The target is a Ras-associating domain-containing protein from Ecdysozoa.

Target sequence: MELKVYVDNLPRLISGINRRTTCQEVIYALAHATGKTGRFVLVEKWRTSERSLAPHDKPLELLLKWGEYAQDVQFVLRCLGEHRAPSRASDETNDVPGAGGSAF

Starting antibody Fv, numbered sequentially along each chain: VH: QVQLVQSGGEVKKPGASVKVSCKASGYTSTNYAISWVRQAPGQGLEWMGWIYLKFGISNYEQKFQGRVTMTTDTSTGTAYMELRSLTSDDTAVYYCARRIIRRISPDSETVTVVWGQGTTVTVSS VL: DIQLTQSPDSLAVSLGERATINCKSSQSLYDSKLKRNVLAWYQQKPGQPPKLLIYWASNRASGVPDRFSGSGSGTDFTLTISSLQAEDVAVYYCQQQAPITSTFGGGTKVDIK

Predicted starting complex, target first:
Amino acid sequence: MELKVYVDNLPRLISGINRRTTCQEVIYALAHATGKTGRFVLVEKWRTSERSLAPHDKPLELLLKWGEYAQDVQFVLRCLGEHRAPSRASDETNDVPGAGGSAF
Amino acid sequence: QVQLVQSGGEVKKPGASVKVSCKASGYTSTNYAISWVRQAPGQGLEWMGWIYLKFGISNYEQKFQGRVTMTTDTSTGTAYMELRSLTSDDTAVYYCARRIIRRISPDSETVTVVWGQGTTVTVSS
Amino acid sequence: DIQLTQSPDSLAVSLGERATINCKSSQSLYDSKLKRNVLAWYQQKPGQPPKLLIYWASNRASGVPDRFSGSGSGTDFTLTISSLQAEDVAVYYCQQQAPITSTFGGGTKVDIK
């Protein structure tokens, strides 16, 4: 199965996904394929409504929750910016939980 | 123009199963969901569930959990609804339907709903 | 589960007069993800599939005459036919279209008095 994710406003197809695939796994696949570095989050969009997704969220299960509206849902890879290079694991675990993204 | 074409009517005995097909004509994308709705003679509309064709993910109304299976054939763009362990209470017209949301401006959308022609299932001994 | 209660069960209205149909939901139909009241109205004539009239509580579907209007929010919704025509004799259904599940109201039969 393939999931479309927008990276820099260009669509990218991620193959080999299933119902258990996590947002973290999608972010890692996109970072590897594009060579991008930094902190990223997947964003769920429907019209003007946006929601940042947690690393453990599962994109196909989120589409189930959208029901018949799922066809208009977009996933976007968004850079949270490079606030600093990772220094230690403890510093990274103390980051704001709401940022939600995965570092590369 | 999207049209939904359903399989023909069927007569079944109690305890049997029925499998109804629904195929979109004139458009081959599978990036959408199909709802299944039934209507017993002289009765109202009853939502059964839906399936997202591209990923084969579905959700069933609680009443039908364990008796209904919704599937897809993505190569043909066909959705299927199978209802098992039929009783006379399952005699109905079965519809597939698709909601289409089209953006006409950044702040405006239109909604249409396309219905299949219906499939009559009769369950009698 | 969200229950929809339509009233009245049947309604007889003179040609050119106003018909009013109510739909009450057991829970609010405002969906915060969609930012919409996810309530639709359908017309159904014998032997035909339903026809969408109103979506998201108040939006008239394409090709639907101006005499049809929807109003309401939260739990209380109304379909109004401002001037009943002969071709409007039908059964009318409300439907809640929440993302995960859906339900229909019991229907309202509209006849000419």

All structures here are modelled, so every effect on binding is a prediction rather than a measurement.

## Round 1

Problem: Light Arg36 (CDR-L1) lies against target Trp46 and Arg47. Light Pro99 (CDR-L3) contacts target Trp66 and Tyr69 and forms a backbone hydrogen bond with Gly67. Heavy Asn59 and Arg98 are peripheral. How does heavy Asn59Ser + heavy Arg98Leu + light Arg36Glu + light Pro99Lys compare with the start?

Solution: It is inferior by the score, and the start remains the reference. No reliable pose emerges, but losing proline's ring against two aromatics may contribute.

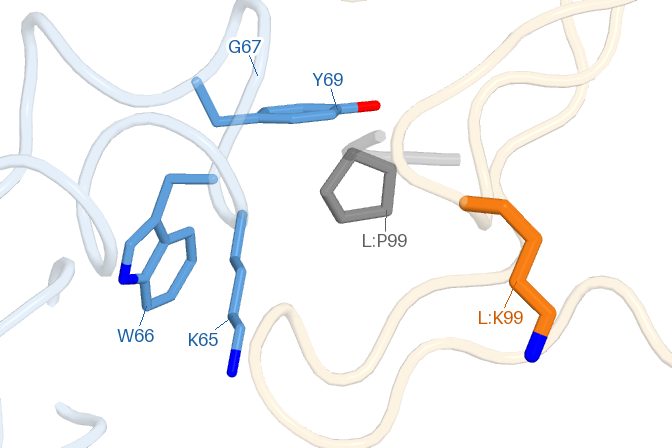
Light Pro99Lys overlaid on the reference pose near target Trp66 and Tyr69, with the old side chain gray, the new orange and target residues blue. Throughout, dashed lines are the polar contacts of just the one model drawn; the text goes by what most predictions agree on, which may be fewer bonds.

## Round 2

Problem: Heavy Glu109 (CDR-H3) forms a salt bridge with target Arg47. Light Leu34 (CDR-L1) meets target Trp46, Trp66 and Tyr69, the last two shared with light Pro99. What follows from heavy Glu109Asp + light Leu34Ile + light Pro99Thr?

Solution: The calculation disfavors it, and its placement is uncertain. Two changes are conservative, which casts suspicion on replacing the rigid proline.

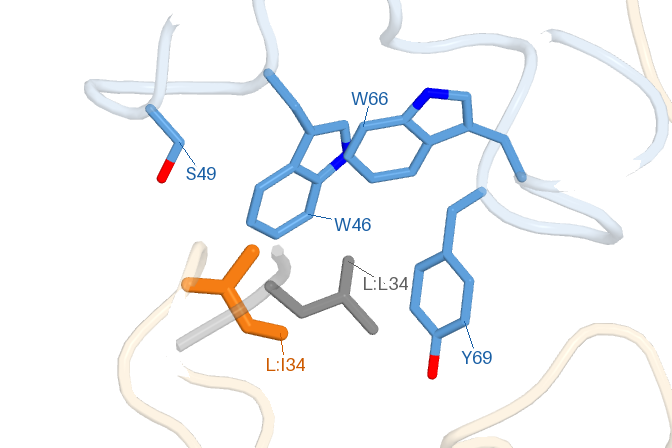
Light Leu34Ile overlaid on the reference pose near target Trp46, Trp66 and Tyr69.

## Round 3

Problem: Heavy Asn59 and Pro106 graze target Leu64 and Arg47, respectively, while light Leu34 and Arg36 both contact target Trp46. What does heavy Asn59Asp + heavy Pro106Asp + light Leu34Phe + light Arg36Tyr do?

Solution: Predicted affinity decreases. No dependable pose is available, though two added rings might crowd the target's aromatic patch.

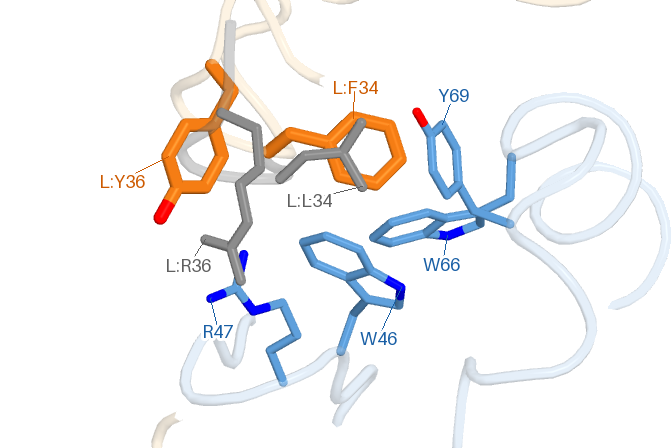
Light Leu34Phe + Arg36Tyr with target Trp46, Arg47, Trp66 and Tyr69.

## Round 4

Problem: Heavy Tyr52 (CDR-H2) rests on target Leu63 and Ala70, and heavy Pro106 skims target Arg47. How does heavy Tyr52Val + heavy Pro106Tyr fare?

Solution: The modelled interface deteriorates, leaving the pose in doubt. Valine may be too short to cover the helical surface that tyrosine reaches.

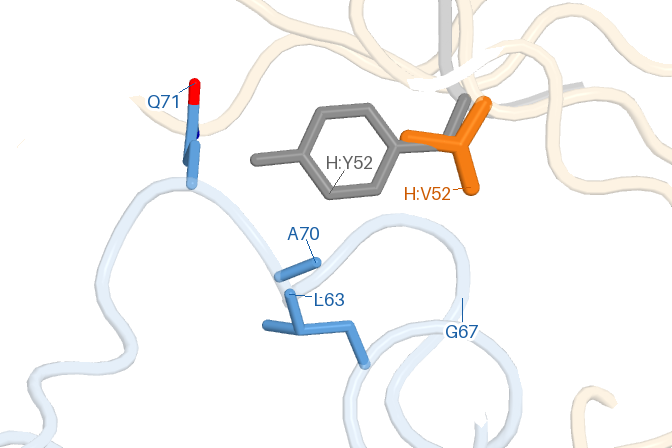
Heavy Tyr52Val with target Leu63, Ala70 and Gln71.

## Round 5

Problem: Heavy Ser35 (CDR-H1) hydrogen-bonds to target Glu68. Heavy Ser58, heavy Arg98 and light Lys35 make only glancing contacts. What is expected of heavy Ser35Phe + heavy Ser58Ala + heavy Arg98Asn + light Lys35Arg?

Solution: The set is predicted to impair binding and gives no trustworthy pose. Phenylalanine cannot supply serine's hydrogen bond and may crowd the glutamate.

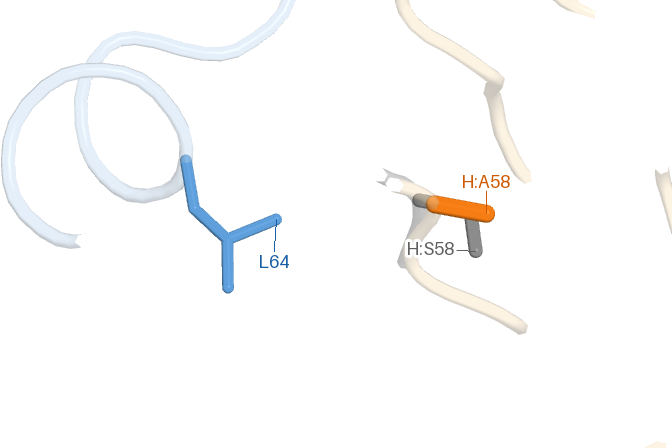
Heavy Ser58Ala overlaid on the reference pose near target Leu64.

## Round 6

Problem: Heavy Arg99 (CDR-H3) forms a salt bridge with target Glu68, contacts Tyr69 and makes a backbone hydrogen bond with Gln71. Heavy Ile101 touches target Asp72, heavy Asn31 is marginal, and light Leu34 meets the aromatic patch. What about heavy Asn31Thr + heavy Arg99Asp + heavy Ile101Glu + light Leu34Ile?

Solution: This variant is disfavored by the calculation. Its pose is unresolved, but two new acids near target Glu68 and Asp72 would probably be repelled.

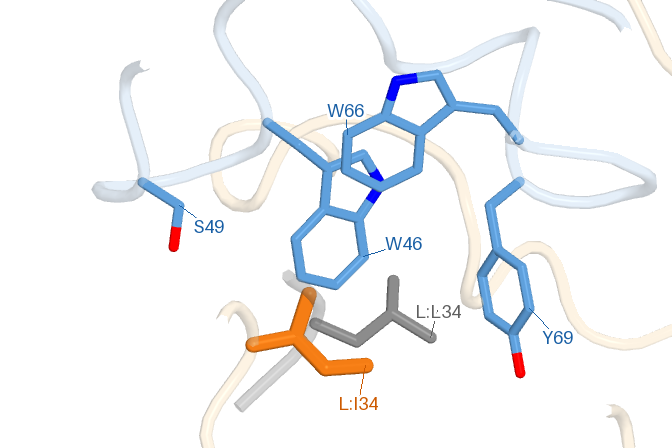
Light Leu34Ile overlaid on the reference pose beside target Trp46, Ser49, Trp66 and Tyr69.

## Round 7

Problem: Heavy Trp50 (CDR-H2) covers target Leu64, Gly67 and Glu68. Light Lys33 lies along target Trp66, with a backbone hydrogen bond to Ser49. Heavy Arg98 and Ile100 brush target Gln71. How does heavy Trp50Gln + heavy Arg98Leu + heavy Ile100His + light Lys33Val compare?

Solution: It is inferior by the score and cannot be placed reliably. Shrinking the tryptophan and lysine plausibly sacrifices packing.

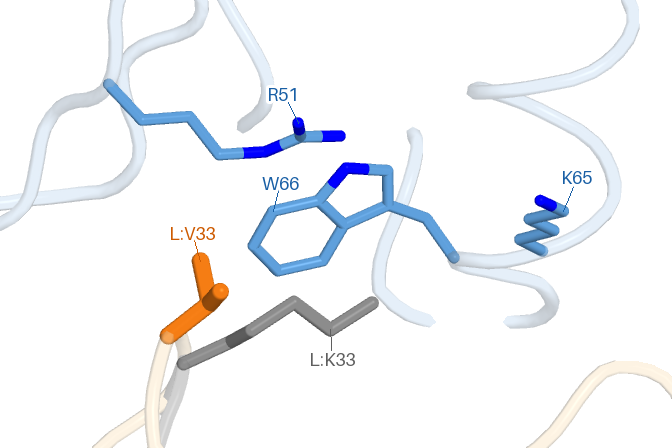
Light Lys33Val with target Arg51, Lys65 and Trp66.

## Round 8

Problem: Heavy Tyr32 grazes target Gln71, heavy Ile101 contacts target Asp72, and light Lys33 and Leu34 share target Trp66. What does heavy Tyr32Phe + heavy Ile101Ser + light Lys33Arg + light Leu34Ile do?

Solution: Predicted affinity increases, making this the new reference. Light Arg33 keeps lysine's contacts and adds a hydrogen bond to the backbone of target Lys65, while light Ile34 preserves the aromatic contacts. Heavy Ser101 withdraws from target Asp72. Arginine's extra reach may help, although no change is isolated.

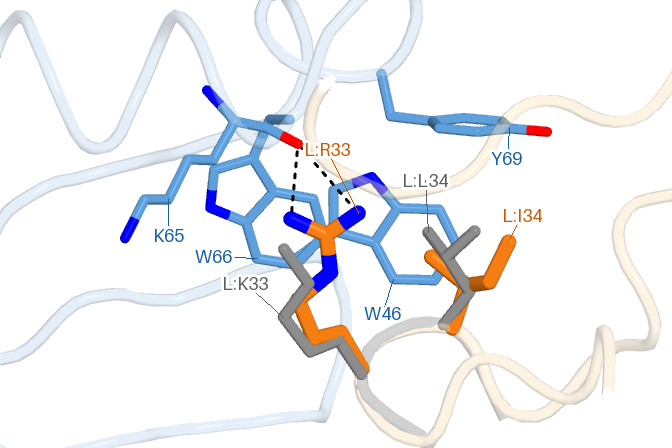
Light Lys33Arg + Leu34Ile with target Trp46, Lys65, Trp66 and Tyr69.

## Round 9

Problem: In the reference, heavy Arg103 (CDR-H3) presses against the like-charged target Arg47, heavy Val111 has no steady contact, and light Gln97 (CDR-L3) touches target Glu68. What follows from heavy Arg103Lys + heavy Val111Glu + light Gln97Arg?

Solution: The modelled interface improves, and all three are carried forward. Light Arg97 gains a salt bridge with target Glu68 and a backbone hydrogen bond with Tyr69. Heavy Lys103 largely leaves target Arg47, and heavy Glu111 still lacks a steady partner. Better charge matching is a likely reason.

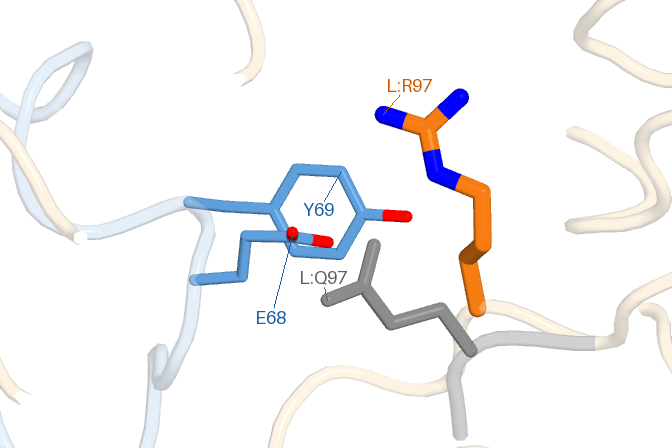
Light Gln97Arg near target Glu68 and Tyr69, with the old binder overlaid on the new pose.

## Round 10

Problem: Heavy Arg99 now pairs with target Asp72, and light Ile100 contacts target Lys65. Heavy Phe32 and Ile100 make little or no contact. How does heavy Phe32Ile + heavy Arg99Glu + heavy Ile100Val + light Ile100Leu fare?

Solution: It is far inferior by the score, with no credible pose. As in round 6, an acid at heavy 99 probably meets repulsion from the target's carboxylates.

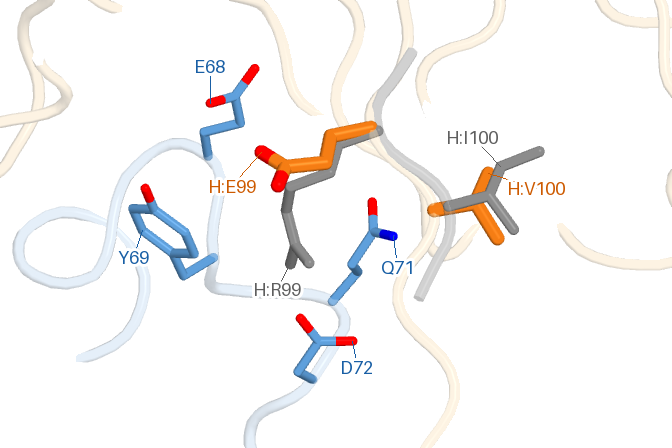
Heavy Arg99Glu + Ile100Val overlaid on the reference pose near target Glu68, Gln71 and Asp72.

## Round 11

Problem: Heavy Tyr52 rests on target Ala70 and Gln71, heavy Lys103 skims target Arg47, and light Arg97 pairs with target Glu68. What is expected of heavy Tyr52Ser + heavy Lys103Tyr + light Arg97Asn?

Solution: These changes are predicted to impair binding. Heavy Ser52 hydrogen-bonds to target Gln71 and heavy Tyr103 leans on target Arg47, but light Asn97 scarcely reaches target Glu68. The gains apparently cannot repay the lost salt bridge and ring packing.

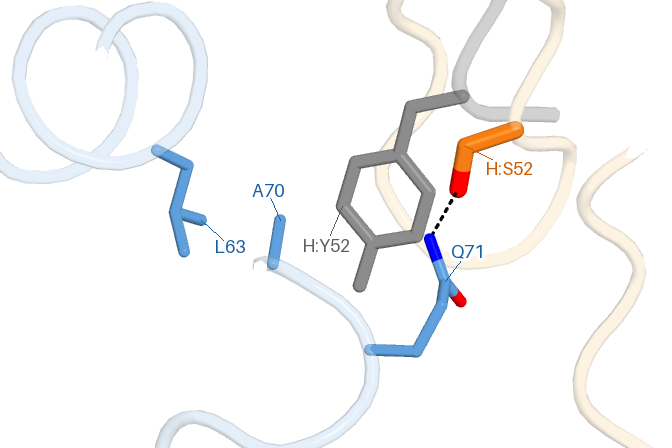
Heavy Tyr52Ser with target Leu63, Ala70 and Gln71.

## Round 12

Problem: Heavy Phe55 (CDR-H2) nestles among target Met1, Glu2, Ile17, Leu60 and Leu63. Heavy Ser35 grazes target Glu68, the partner of light Arg97, and light Arg36 contacts target Trp46. What about heavy Ser35His + heavy Phe55Ile + light Arg36Gln + light Arg97Ser?

Solution: The calculation strongly disfavors it, and the pose is uncertain. Serine cannot keep the salt bridge, and isoleucine may underfill the largely hydrophobic site.

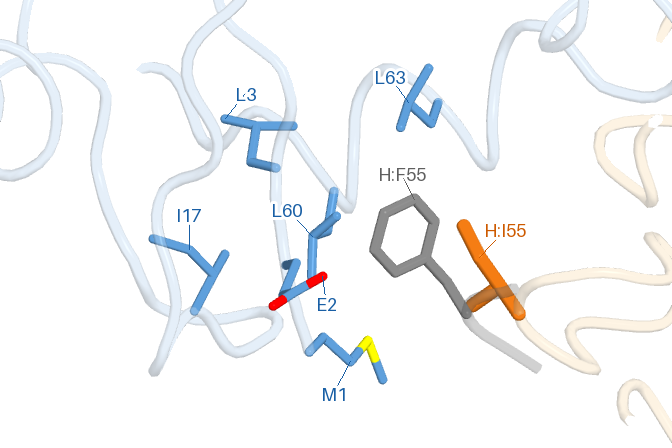
Heavy Phe55Ile with target Met1, Ile17, Leu60 and Leu63.

## Round 13

Problem: Heavy Ala33 (CDR-H1) makes a backbone hydrogen bond with target Gln71, and heavy Glu109 lies against target Arg47 in a salt bridge. What does heavy Ala33Val + heavy Glu109Asp do?

Solution: Predicted affinity increases greatly, and this becomes the reference. Heavy Val33 keeps the hydrogen bond and adds packing against target Glu68, perhaps filling a gap. The shorter heavy Asp109 retains the salt bridge. Their separate contributions are unknown, but with heavy Asp109 and light Ile34 both accepted, Pro99Thr looks likelier to explain round 2.

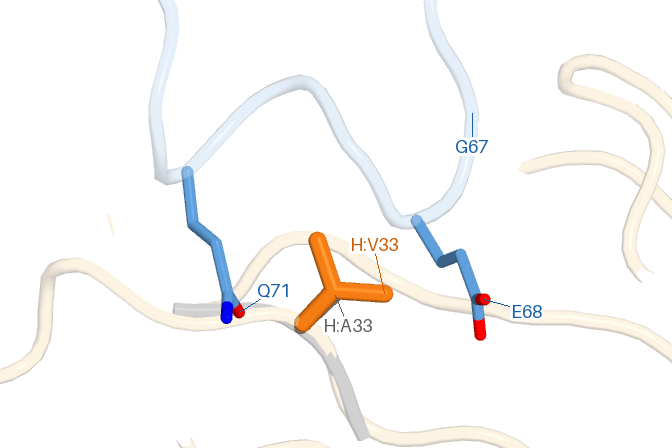
Heavy Ala33Val with target Gly67, Glu68 and Gln71.

## Round 14

Problem: Heavy Arg99 contacts target Tyr69, Gln71 and Asp72 but sits near the like-charged Arg47. Heavy Pro106 brushes target Arg47 and Thr48. How does heavy Arg99Ile + heavy Pro106Gln compare?

Solution: Predicted affinity is essentially unchanged, so the reference stays. Heavy Ile99 keeps the backbone bond to target Gln71 and meets Glu68, while heavy Gln106 contacts target Thr48. New packing and relieved repulsion may offset the lost salt bridge, suggesting that heavy 99 need not be positive.

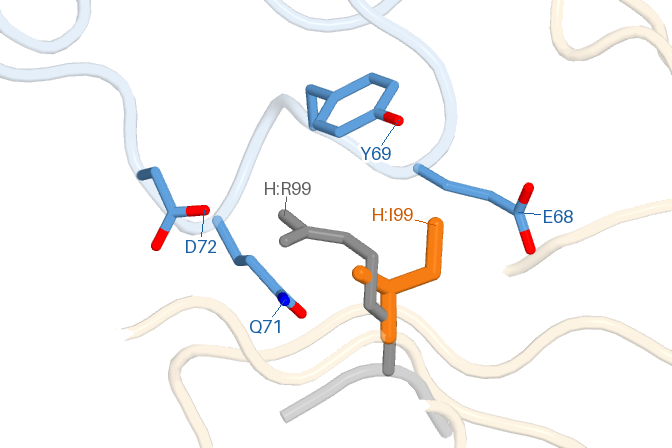
Heavy Arg99Ile with target Glu68, Tyr69, Gln71 and Asp72.

## What the target wants

The best design comes from round 13 and combines the changes of rounds 8, 9 and 13. It is far superior to the start by the score, with a confidently modelled interface.

Final sequence: VH: QVQLVQSGGEVKKPGASVKVSCKASGYTSTNFVISWVRQAPGQGLEWMGWIYLKFGISNYEQKFQGRVTMTTDTSTGTAYMELRSLTSDDTAVYYCARRISRKISPDSDTETVVWGQGTTVTVSS VL: DIQLTQSPDSLAVSLGERATINCKSSQSLYDSRIKRNVLAWYQQKPGQPPKLLIYWASNRASGVPDRFSGSGSGTDFTLTISSLQAEDVAVYYCQQRAPITSTFGGGTKVDIK

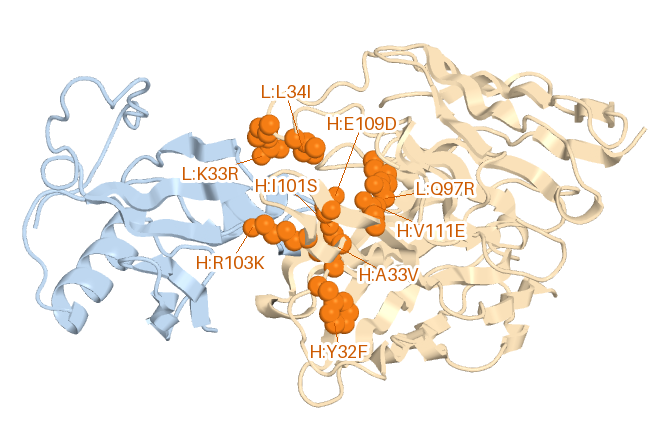
The final complex, with the target pale blue, the binder pale orange and side chains that differ from the start as orange spheres.

The predictions favor aromatics at heavy 50, 52 and 55, alongside heavy Ile57, over the target's helical surface around Leu60, Leu63, Leu64 and Ala70. Target Trp46, Trp66 and Tyr69 suit light Ile34, Trp56 and Pro99, flanked by light Arg33 and Arg36. Target Glu68 appears to want arginine at light 97 and compact packing from heavy Val33, while target Arg47 suits an acid at heavy 109.

The calculations argue against acids at heavy 99, bulk at heavy 35, smaller replacements for the CDR-H2 aromatics, and losing light Pro99 or Arg97. Because changes always come in groups, each single-position preference remains an inference.